Designing a minibinder against a Bacteroidota thioredoxin domain-containing protein

The target was a thioredoxin domain-containing protein from Bacteroidota, possibly one domain of a longer chain.

Target sequence: MKFKILICIIFFIVSAQKSQSQNYQVYNFNQLEPLLNLKNDTTYVINFWATWCKPCIEEMPAFNQLHLNYISQKVAVILVSLDFGNNYQSRIYKFAQKHSLKPQIIILDDPKSNIWIDKVSPEWSGAIPATLIYNRNKRMFFEQSFNYKELEEKLKNFIE

Starting 67-residue binder: MARRRRYRRYNYDNYGLELIAIQIDQIDRLMEQAEEAGDEEYYELLDDMYDEYEEEYERRYREYYEQ

A model of the two together, with the target as the first chain:
Amino acid sequence: MKFKILICIIFFIVSAQKSQSQNYQVYNFNQLEPLLNLKNDTTYVINFWATWCKPCIEEMPAFNQLHLNYISQKVAVILVSLDFGNNYQSRIYKFAQKHSLKPQIIILDDPKSNIWIDKVSPEWSGAIPATLIYNRNKRMFFEQSFNYKELEEKLKNFIE
Amino acid sequence: MARRRRYRRYNYDNYGLELIAIQIDQIDRLMEQAEEAGDEEYYELLDDMYDEYEEEYERRYREYYEQ
């Protein structure tokens, strides 16, 4: 009797742990727009990115660290992917796992984008990376990359 | 690798396609930067993404205007 039969039994037990979803919620702009205009005490840090955008990828440690440092202080970091095409859910998931991303990830896919880019910010060209920071009192938009120090300095103008 | 997509660049005034067209423009600019930096691996990734984005633009264009 070879021990390979025992290995097959163990393998089927591991398969029962597959309940975790890897599909992020996909929004059109009408579904996203309320999230950009909430009127509560939370400060929202909304980052627009894509997996093909190396400058976006390089700044992700800053957004991850901001989330971890401020999650208990009424700060919500949300990463809005503009990815689409073949296997985009898988690409985003693999990237998030590789970089241990903790902020909420959602996907914006709206074919009528010519009417909403200005609604995010009148100064936005549509280029990424881009970050919206707002709360009930203040709203600022940044078409730039951040390191952590730069990002934290911007956030502190909203919470101090 | 010079910009070679001006003939194929779609009109931004066509409904619902502006973001894809903006992203195609940004991918092209990043390809130019990758070429200048000698980053061939990134350039090839971007070239593949460019092709996917153009195909999706044309697919959505047909869906909206050629039904």
């Amino acid at each position: 009797m070879k021990f390979k039969i025992l290995i097959c039994i163990i393998f089927f037990i591991v398969s029962a742990q597959k309940s975790q979803s890897q599909n992020y919620q996909v929004y059109n702009f009408n579904q996203l727009e309320p999230l950009l205009n909430l009127k509560n005490d939370t400060t929202y840090v909304i980052n627009f990115w894509a997996t093909w955008c190396k400058p976006c990828i390089e700044e992700m440690p800053a957004f991850n660290q901001l989330h971890l440092n401020y999650i208990s202080q009424k700060v919500a970091v949300i990463l809005v992917s503009l990815d689409f095409g073949n296997n985009y859910q898988s690409r985003i998931y693999k990237f998030a796992q590789k970089h241990s991303l903790k902020p909420q990830i959602i996907i914006l896919d709206d074919p009528k984008s010519n009417i909403w880019i200005d609604k995010v910010s009148p100064e936005w060209s549509g280029a990424i990376p881009a970050t919206l920071i707002y709360n009930r009192n203040k709203r600022m938009f940044f078409e730039q990359s951040f390191n952590y120090k730069e990002l934290e300095e911007k956030l502190k103008n909203f919470i101090e | 690798m010079a910009r070679r997509r001006r003939y194929r660049r779609y009109n931004y005034d066509n409904y619902g396609l502006e973001l894809i067209a903006i992203q195609i423009d940004q991918i092209d600019r990043l390809m130019e930067q990758a070429e200048e930096a000698g980053d061939e691996e990134y350039y090839e990734l971007l070239d593949d993404m460019y092709d996917e984005y153009e195909e999706e633009y044309e697919r959505r264009y047909r869906e909206y205007y050629e039904q």

The site combined loops and short helical segments of the target, spanning Thr51 to Pro55, Leu82 to Asn86, Arg91, much of Pro111 to Ile117, and Ser125 to Ile128. The binder faced it mainly with its third and fourth helices. Nothing here was measured: all structures and outcomes were computed.

Variant 1. The p.Gln26Arg/p.Tyr53Phe variant was predicted to bind far less tightly than the starting design. Binder Gln26 had rested against target Trp52, Ala127 and Ile128, hydrogen-bonding to the Ile128 backbone, while binder Tyr53 had touched Trp52 and Phe84 and hydrogen-bonded to Trp52. The variant could not be placed reliably. Phenylalanine lacks tyrosine's hydroxyl and arginine is longer than glutamine, so either substitution might have disrupted a hydrogen bond.

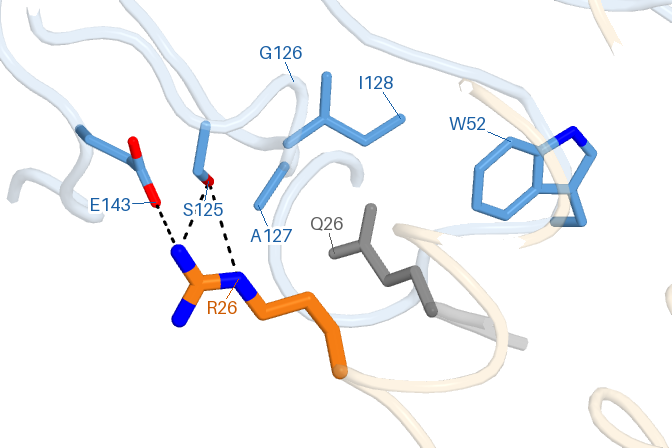
The p.Gln26Arg substitution near Trp52, Ala127 and Ile128, with the old side chain gray, the new one orange and target residues blue. Dashes in these pictures mark polar contacts in a single prediction; the description keeps to bonds found in a majority of the models.

Variant 2. What p.Leu19Met/p.Glu56Arg did, in the prediction, was leave binding about as it was. On the third helix, Met19 kept leucine's contact with target Trp116 but exchanged Ser113 for Ile117. On the fourth, Arg56 stayed against target Phe84 and added a salt bridge to Asp109. Binder Gly16 lost its backbone hydrogen bond to target Pro111, so gains and losses may have cancelled. Neither substitution was kept.

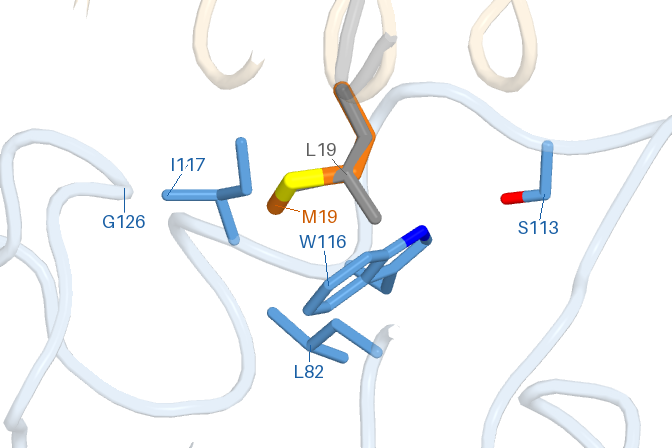
The p.Leu19Met substitution beside target Ser113, Trp116 and Ile117.

Variant 3. The p.Tyr42Trp/p.Leu45Gly form performed worse in the model than the starting design. Binder Tyr42 had hydrogen-bonded to the backbone of target Trp52 and Lys54, and Leu45 had leaned on Trp52. No dependable binding arrangement emerged afterwards. Tryptophan cannot reproduce the hydroxyl's geometry, and glycine both removes a packing side chain and destabilizes helices, so either could have been responsible.

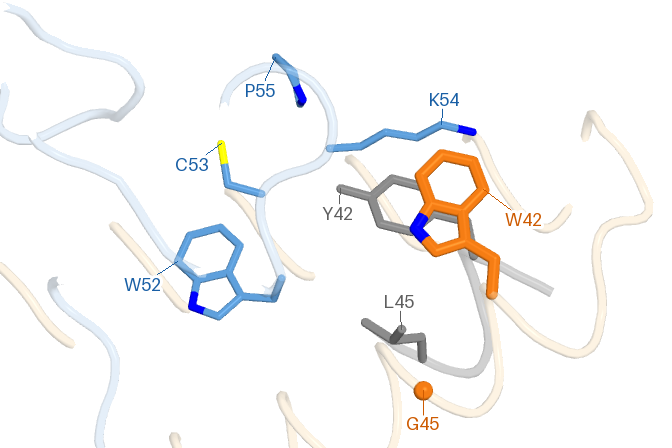
The p.Tyr42Trp/p.Leu45Gly substitutions near target Trp52 and Lys54.

Variant 4. The predicted grip of p.Gln23Glu on the target loosened. On the binder's third helix, Gln23 had touched target Trp52 and hydrogen-bonded to the Leu82 backbone; with glutamate, the binder's placement became uncertain. Glutamate has nearly the same shape but is charged and cannot donate a side-chain hydrogen bond, which probably suited this spot poorly. The starting design remained the best so far.

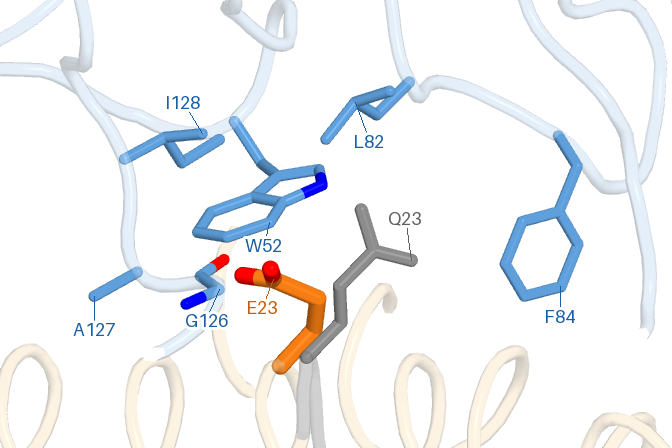
The p.Gln23Glu substitution near target Trp52, Leu82 and Gly126.

Variant 5. The p.Asp48Glu/p.Met49Arg variant was expected to bind more tightly, and became the best design so far. Binder position 48 made no lasting target contact with either residue. Arg49 kept methionine's contact with target Trp52 and reached Arg91, despite their like charges. Binder Leu19 gained contact with Ile117, Leu46 with Trp52, and Tyr53 with the Leu82 backbone, although Gly16 lost its bond to Pro111. The benefit may have come from this broader resettling.

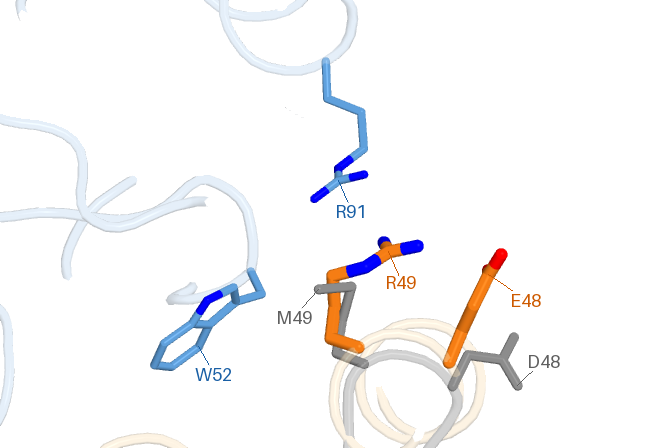
The p.Asp48Glu/p.Met49Arg substitutions with target Trp52 and Arg91.

Variant 6. The computed effect of p.Leu30Phe/p.Leu45Phe was to boost binding, and both substitutions were carried forward. Each leucine had touched only target Trp52. Phe30, on the third helix, now also covered Cys53 and Pro55, while Phe45, on the fourth, added Thr51 and Arg91. The broad rings plausibly enclosed the Trp52 loop more completely, though their separate contributions were unknown.

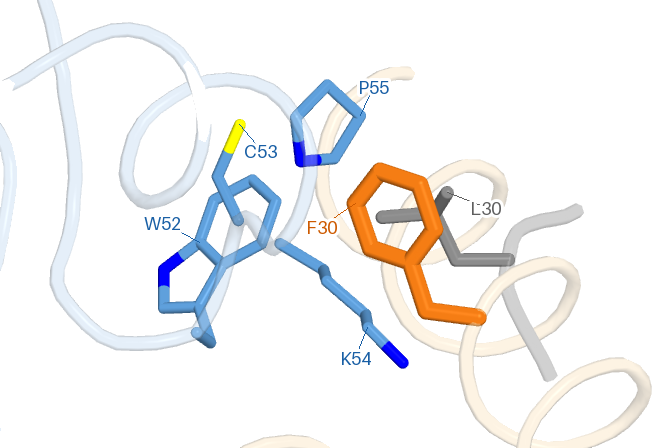
The p.Leu30Phe substitution beside target Trp52, Cys53 and Pro55.

Variant 7. The p.Gly16Thr/p.Gln26Trp form was predicted to perform far worse than the best design so far. Gly16, in a binder loop, had by now formed a backbone hydrogen bond to target Asn114, whereas threonine only grazed Lys112 to Asn114. Trp26 still met target Trp52 and Ala127 but lacked glutamine's bond to the Ile128 backbone. Either lost bond might have mattered, as might the loop's reduced flexibility.

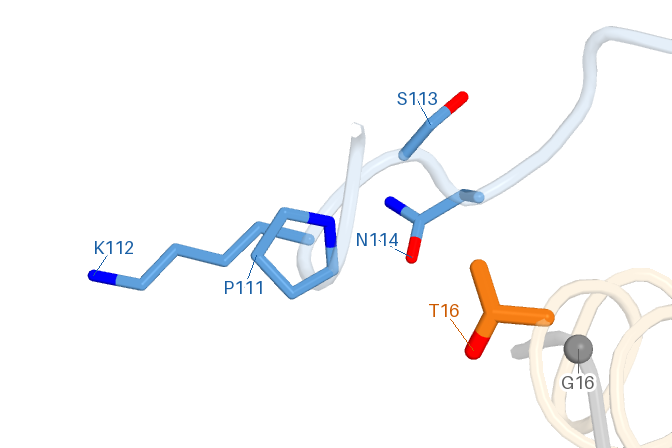
The p.Gly16Thr substitution near target Lys112, Ser113 and Asn114.

Variant 8. With p.Phe30Leu/p.Glu56Leu, the modelled grip loosened. Back at binder position 30, leucine touched target Trp52 but gave up Cys53 and Pro55. Leu56 lay against target Phe84, just as glutamate had. The reduced coverage at position 30 was the more visible explanation, although the pairing prevented a firm assignment.

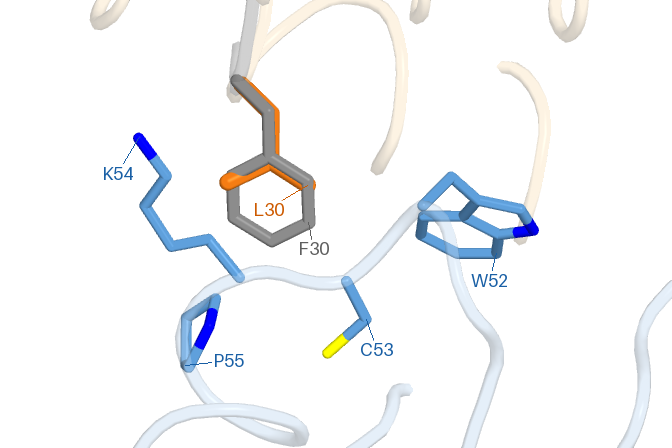
The p.Phe30Leu substitution beside target Trp52, Cys53 and Pro55.

Variant 9. The p.Glu56His variant was expected to bind about as well as the best design so far, and was not kept. Histidine preserved the contact with target Phe84, while binder Ile20 lost its own contact with that ring. Position 56 apparently did not need a negative charge to sit there.

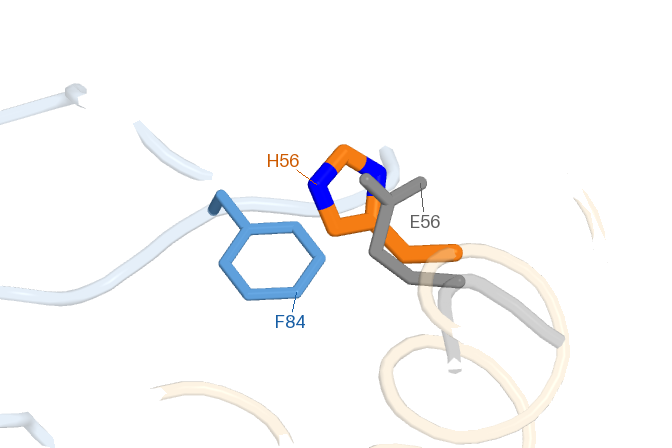
The p.Glu56His substitution beside target Phe84.

Variant 10. What p.Gln23His did was strengthen predicted binding, giving a new best design so far. Binder Gln23 had by this stage only touched target Trp52. Histidine kept that contact and added a hydrogen bond to the Gly126 backbone, though binder Ile20 slipped off Phe84. A ring that can both lie against tryptophan and donate a hydrogen bond seemed to suit the position, consistent with glutamate's poorer showing.

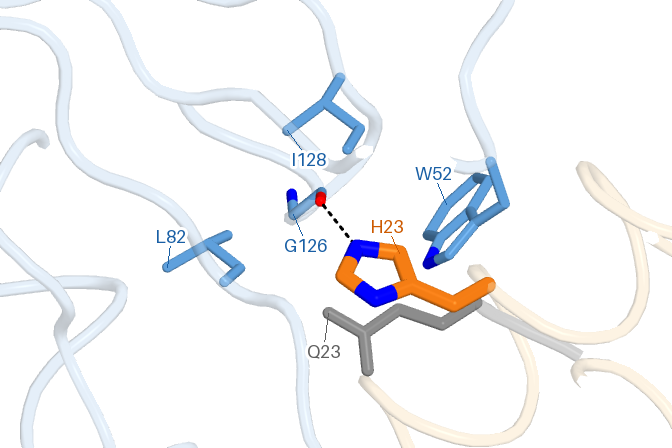
The p.Gln23His substitution with target Trp52 and Gly126.

Variant 11. The p.Gln26Phe/p.Phe30Met form fared far worse in the computation than the best design so far. Binder Phe26 touched target Trp52, Cys53 and Pro55, abandoning Ala127 and the hydrogen bond to Ile128. Met30 lost Pro55, and binder Ile22 lost Ala127. The third helix seemed to have weakened its hold on the Ala127 loop, which the new hydrophobic contacts did not make up for.

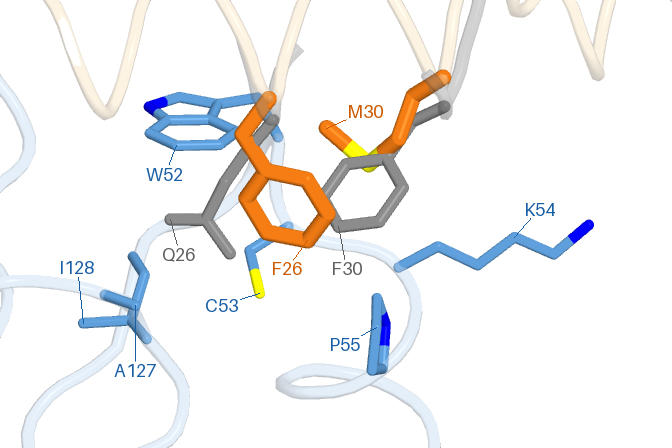
The p.Gln26Phe/p.Phe30Met substitutions near target Trp52, Pro55, Ala127 and Ile128.

Variant 12. The predicted grip of p.Phe30Tyr/p.Tyr53Arg neither tightened nor loosened appreciably, and the pair was dropped. Binder Tyr30 covered target Trp52, Cys53 and Pro55 as phenylalanine had. Arg53 still touched Trp52 and Phe84, but without tyrosine's hydrogen bond, and binder Gly16 lost its bond to Asn114. Both bonds thus looked dispensable here, shifting suspicion in variants 1 and 7 toward position 26.

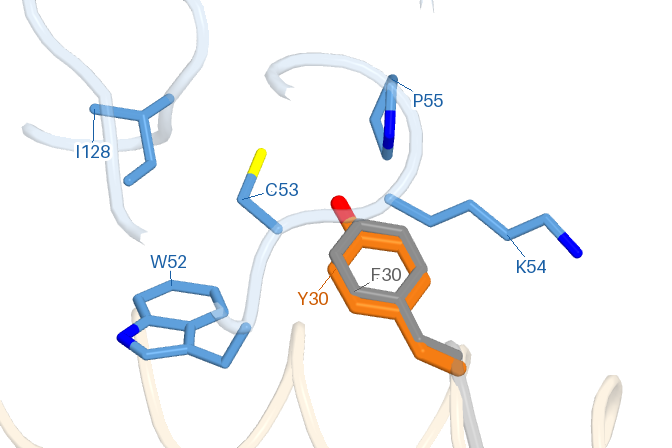
The p.Phe30Tyr substitution beside target Trp52, Cys53 and Pro55.

Variant 13. The p.Asn14Asp variant was predicted to bind about as tightly as the best design so far, and was set aside. On the binder's second helix, asparagine had only brushed target Lys112 and Asn114, and aspartate similarly skimmed Pro111 and Lys112. The new charge formed no salt bridge, and Gly16 again lost its bond to Asn114. This edge of the interface appeared to contribute little.

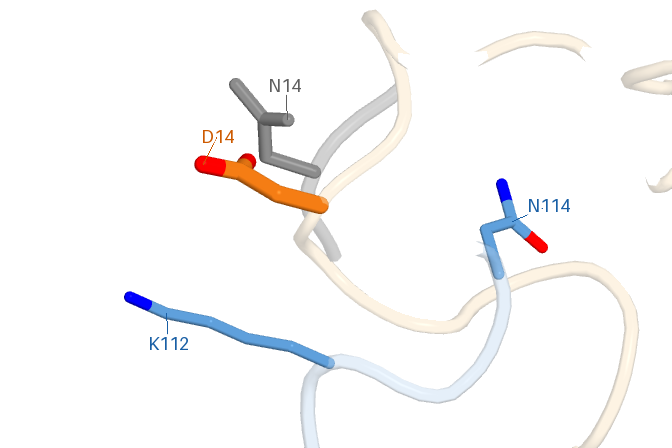
The p.Asn14Asp substitution near target Lys112 and Asn114.

Variant 14. In the model, p.Arg49Gln left binding essentially unchanged, so arginine stayed. Glutamine kept the contact with target Trp52, while both the packing and the like-charge proximity with Arg91 disappeared. Binder Tyr12 and Glu52 gained hydrogen bonds to target Asn114 and Asn86, respectively. A positive charge therefore seemed unnecessary at position 49.

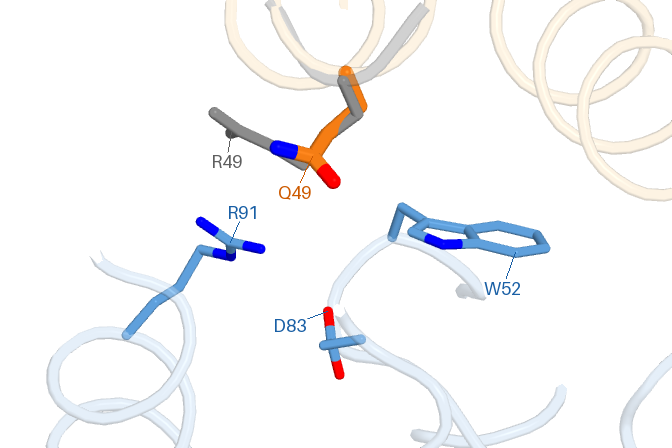
The p.Arg49Gln substitution with target Trp52 and Arg91.

Variant 15. Against the target, the p.Arg49Trp form was computed to perform far worse than the best design so far. Tryptophan retained target Trp52 and Arg91, added Asp83 and Phe84, and hydrogen-bonded to Thr51. Binder Asp39 gained a salt bridge to Lys54, Gly16 switched its bond from Asn114 to Pro111, and Phe45 lost Arg91. These contacts did not explain so large a decline; the rigid ring may have crowded its neighbours.

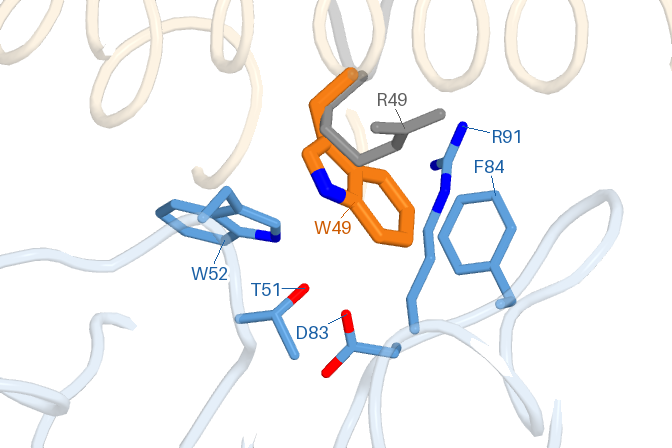
The p.Arg49Trp substitution among target Thr51, Trp52, Asp83, Phe84 and Arg91.

Variant 16. The expected grip of p.Phe30Leu/p.Arg49Tyr loosened, and neither substitution was kept. Binder Leu30 retained target Trp52 and Pro55 but lost Cys53. Tyr49 touched Trp52 and Arg91 and hydrogen-bonded to Thr51, and binder Glu52 gained a salt bridge to Arg91 while leaving Gly85. Binder Phe45, however, lost both Trp52 and Arg91. A ring at position 49 may again have displaced Phe45, though the smaller residue at 30 could also have contributed.

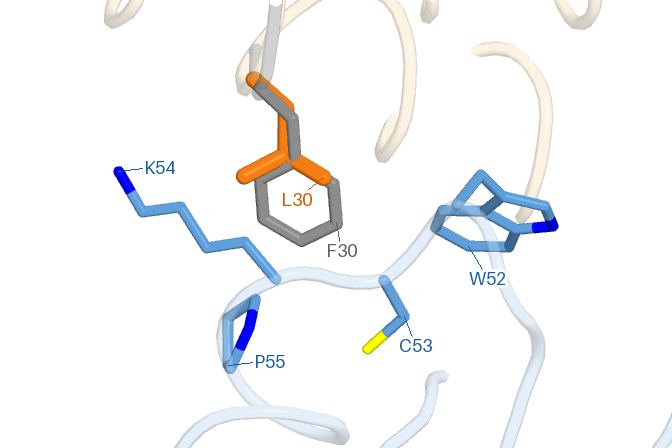
The p.Phe30Leu substitution near target Trp52, Cys53 and Pro55.

The best design overall was variant 10, carrying p.Gln23His/p.Leu30Phe/p.Leu45Phe/p.Asp48Glu/p.Met49Arg. It was predicted to bind far better than the starting design, with a confidently modelled interface.

Final sequence: MARRRRYRRYNYDNYGLELIAIHIDQIDRFMEQAEEAGDEEYYEFLDERYDEYEEEYERRYREYYEQ

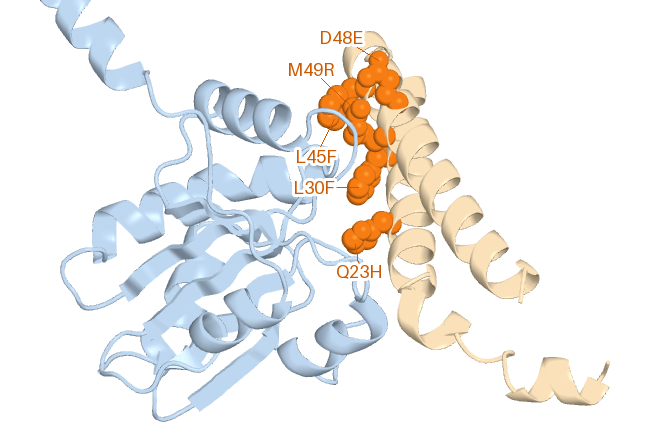
The whole final complex, with the target pale blue, the binder pale orange and side chains differing from the start as orange spheres.

The predictions favored a binder that surrounded target Trp52 from two helices, using positions 23, 26, 27, 30, 45, 46, 49 and 53. They preferred histidine at 23, able to hydrogen-bond to the Gly126 backbone, and glutamine at 26, bonded to the Ile128 backbone. Every variant replacing Gln26 fared far worse, although each carried a second substitution. The favored designs had an aromatic ring at 30 covering Trp52, Cys53 and Pro55, phenylalanine at 45, and a flexible polar side chain such as arginine or glutamine at 49. They also retained Tyr42 against the Trp52 and Lys54 backbone, and a hydrophobic residue at 19 against Trp116 and Ile117. Positions 14, 53 and 56 appeared more tolerant.

The predictions argued against glutamate at 23 and tryptophan at 49. With less certainty, because the substitutions came in pairs, they also disfavored bulky residues at 26, leucine or methionine at 30, tyrosine at 49, and tryptophan at 42 combined with glycine at 45. Additional contacts alone did not ensure better predicted binding; the favored side chains fitted around Trp52 while preserving the hydrogen bonds to the target's Gly126 to Ile128 loop.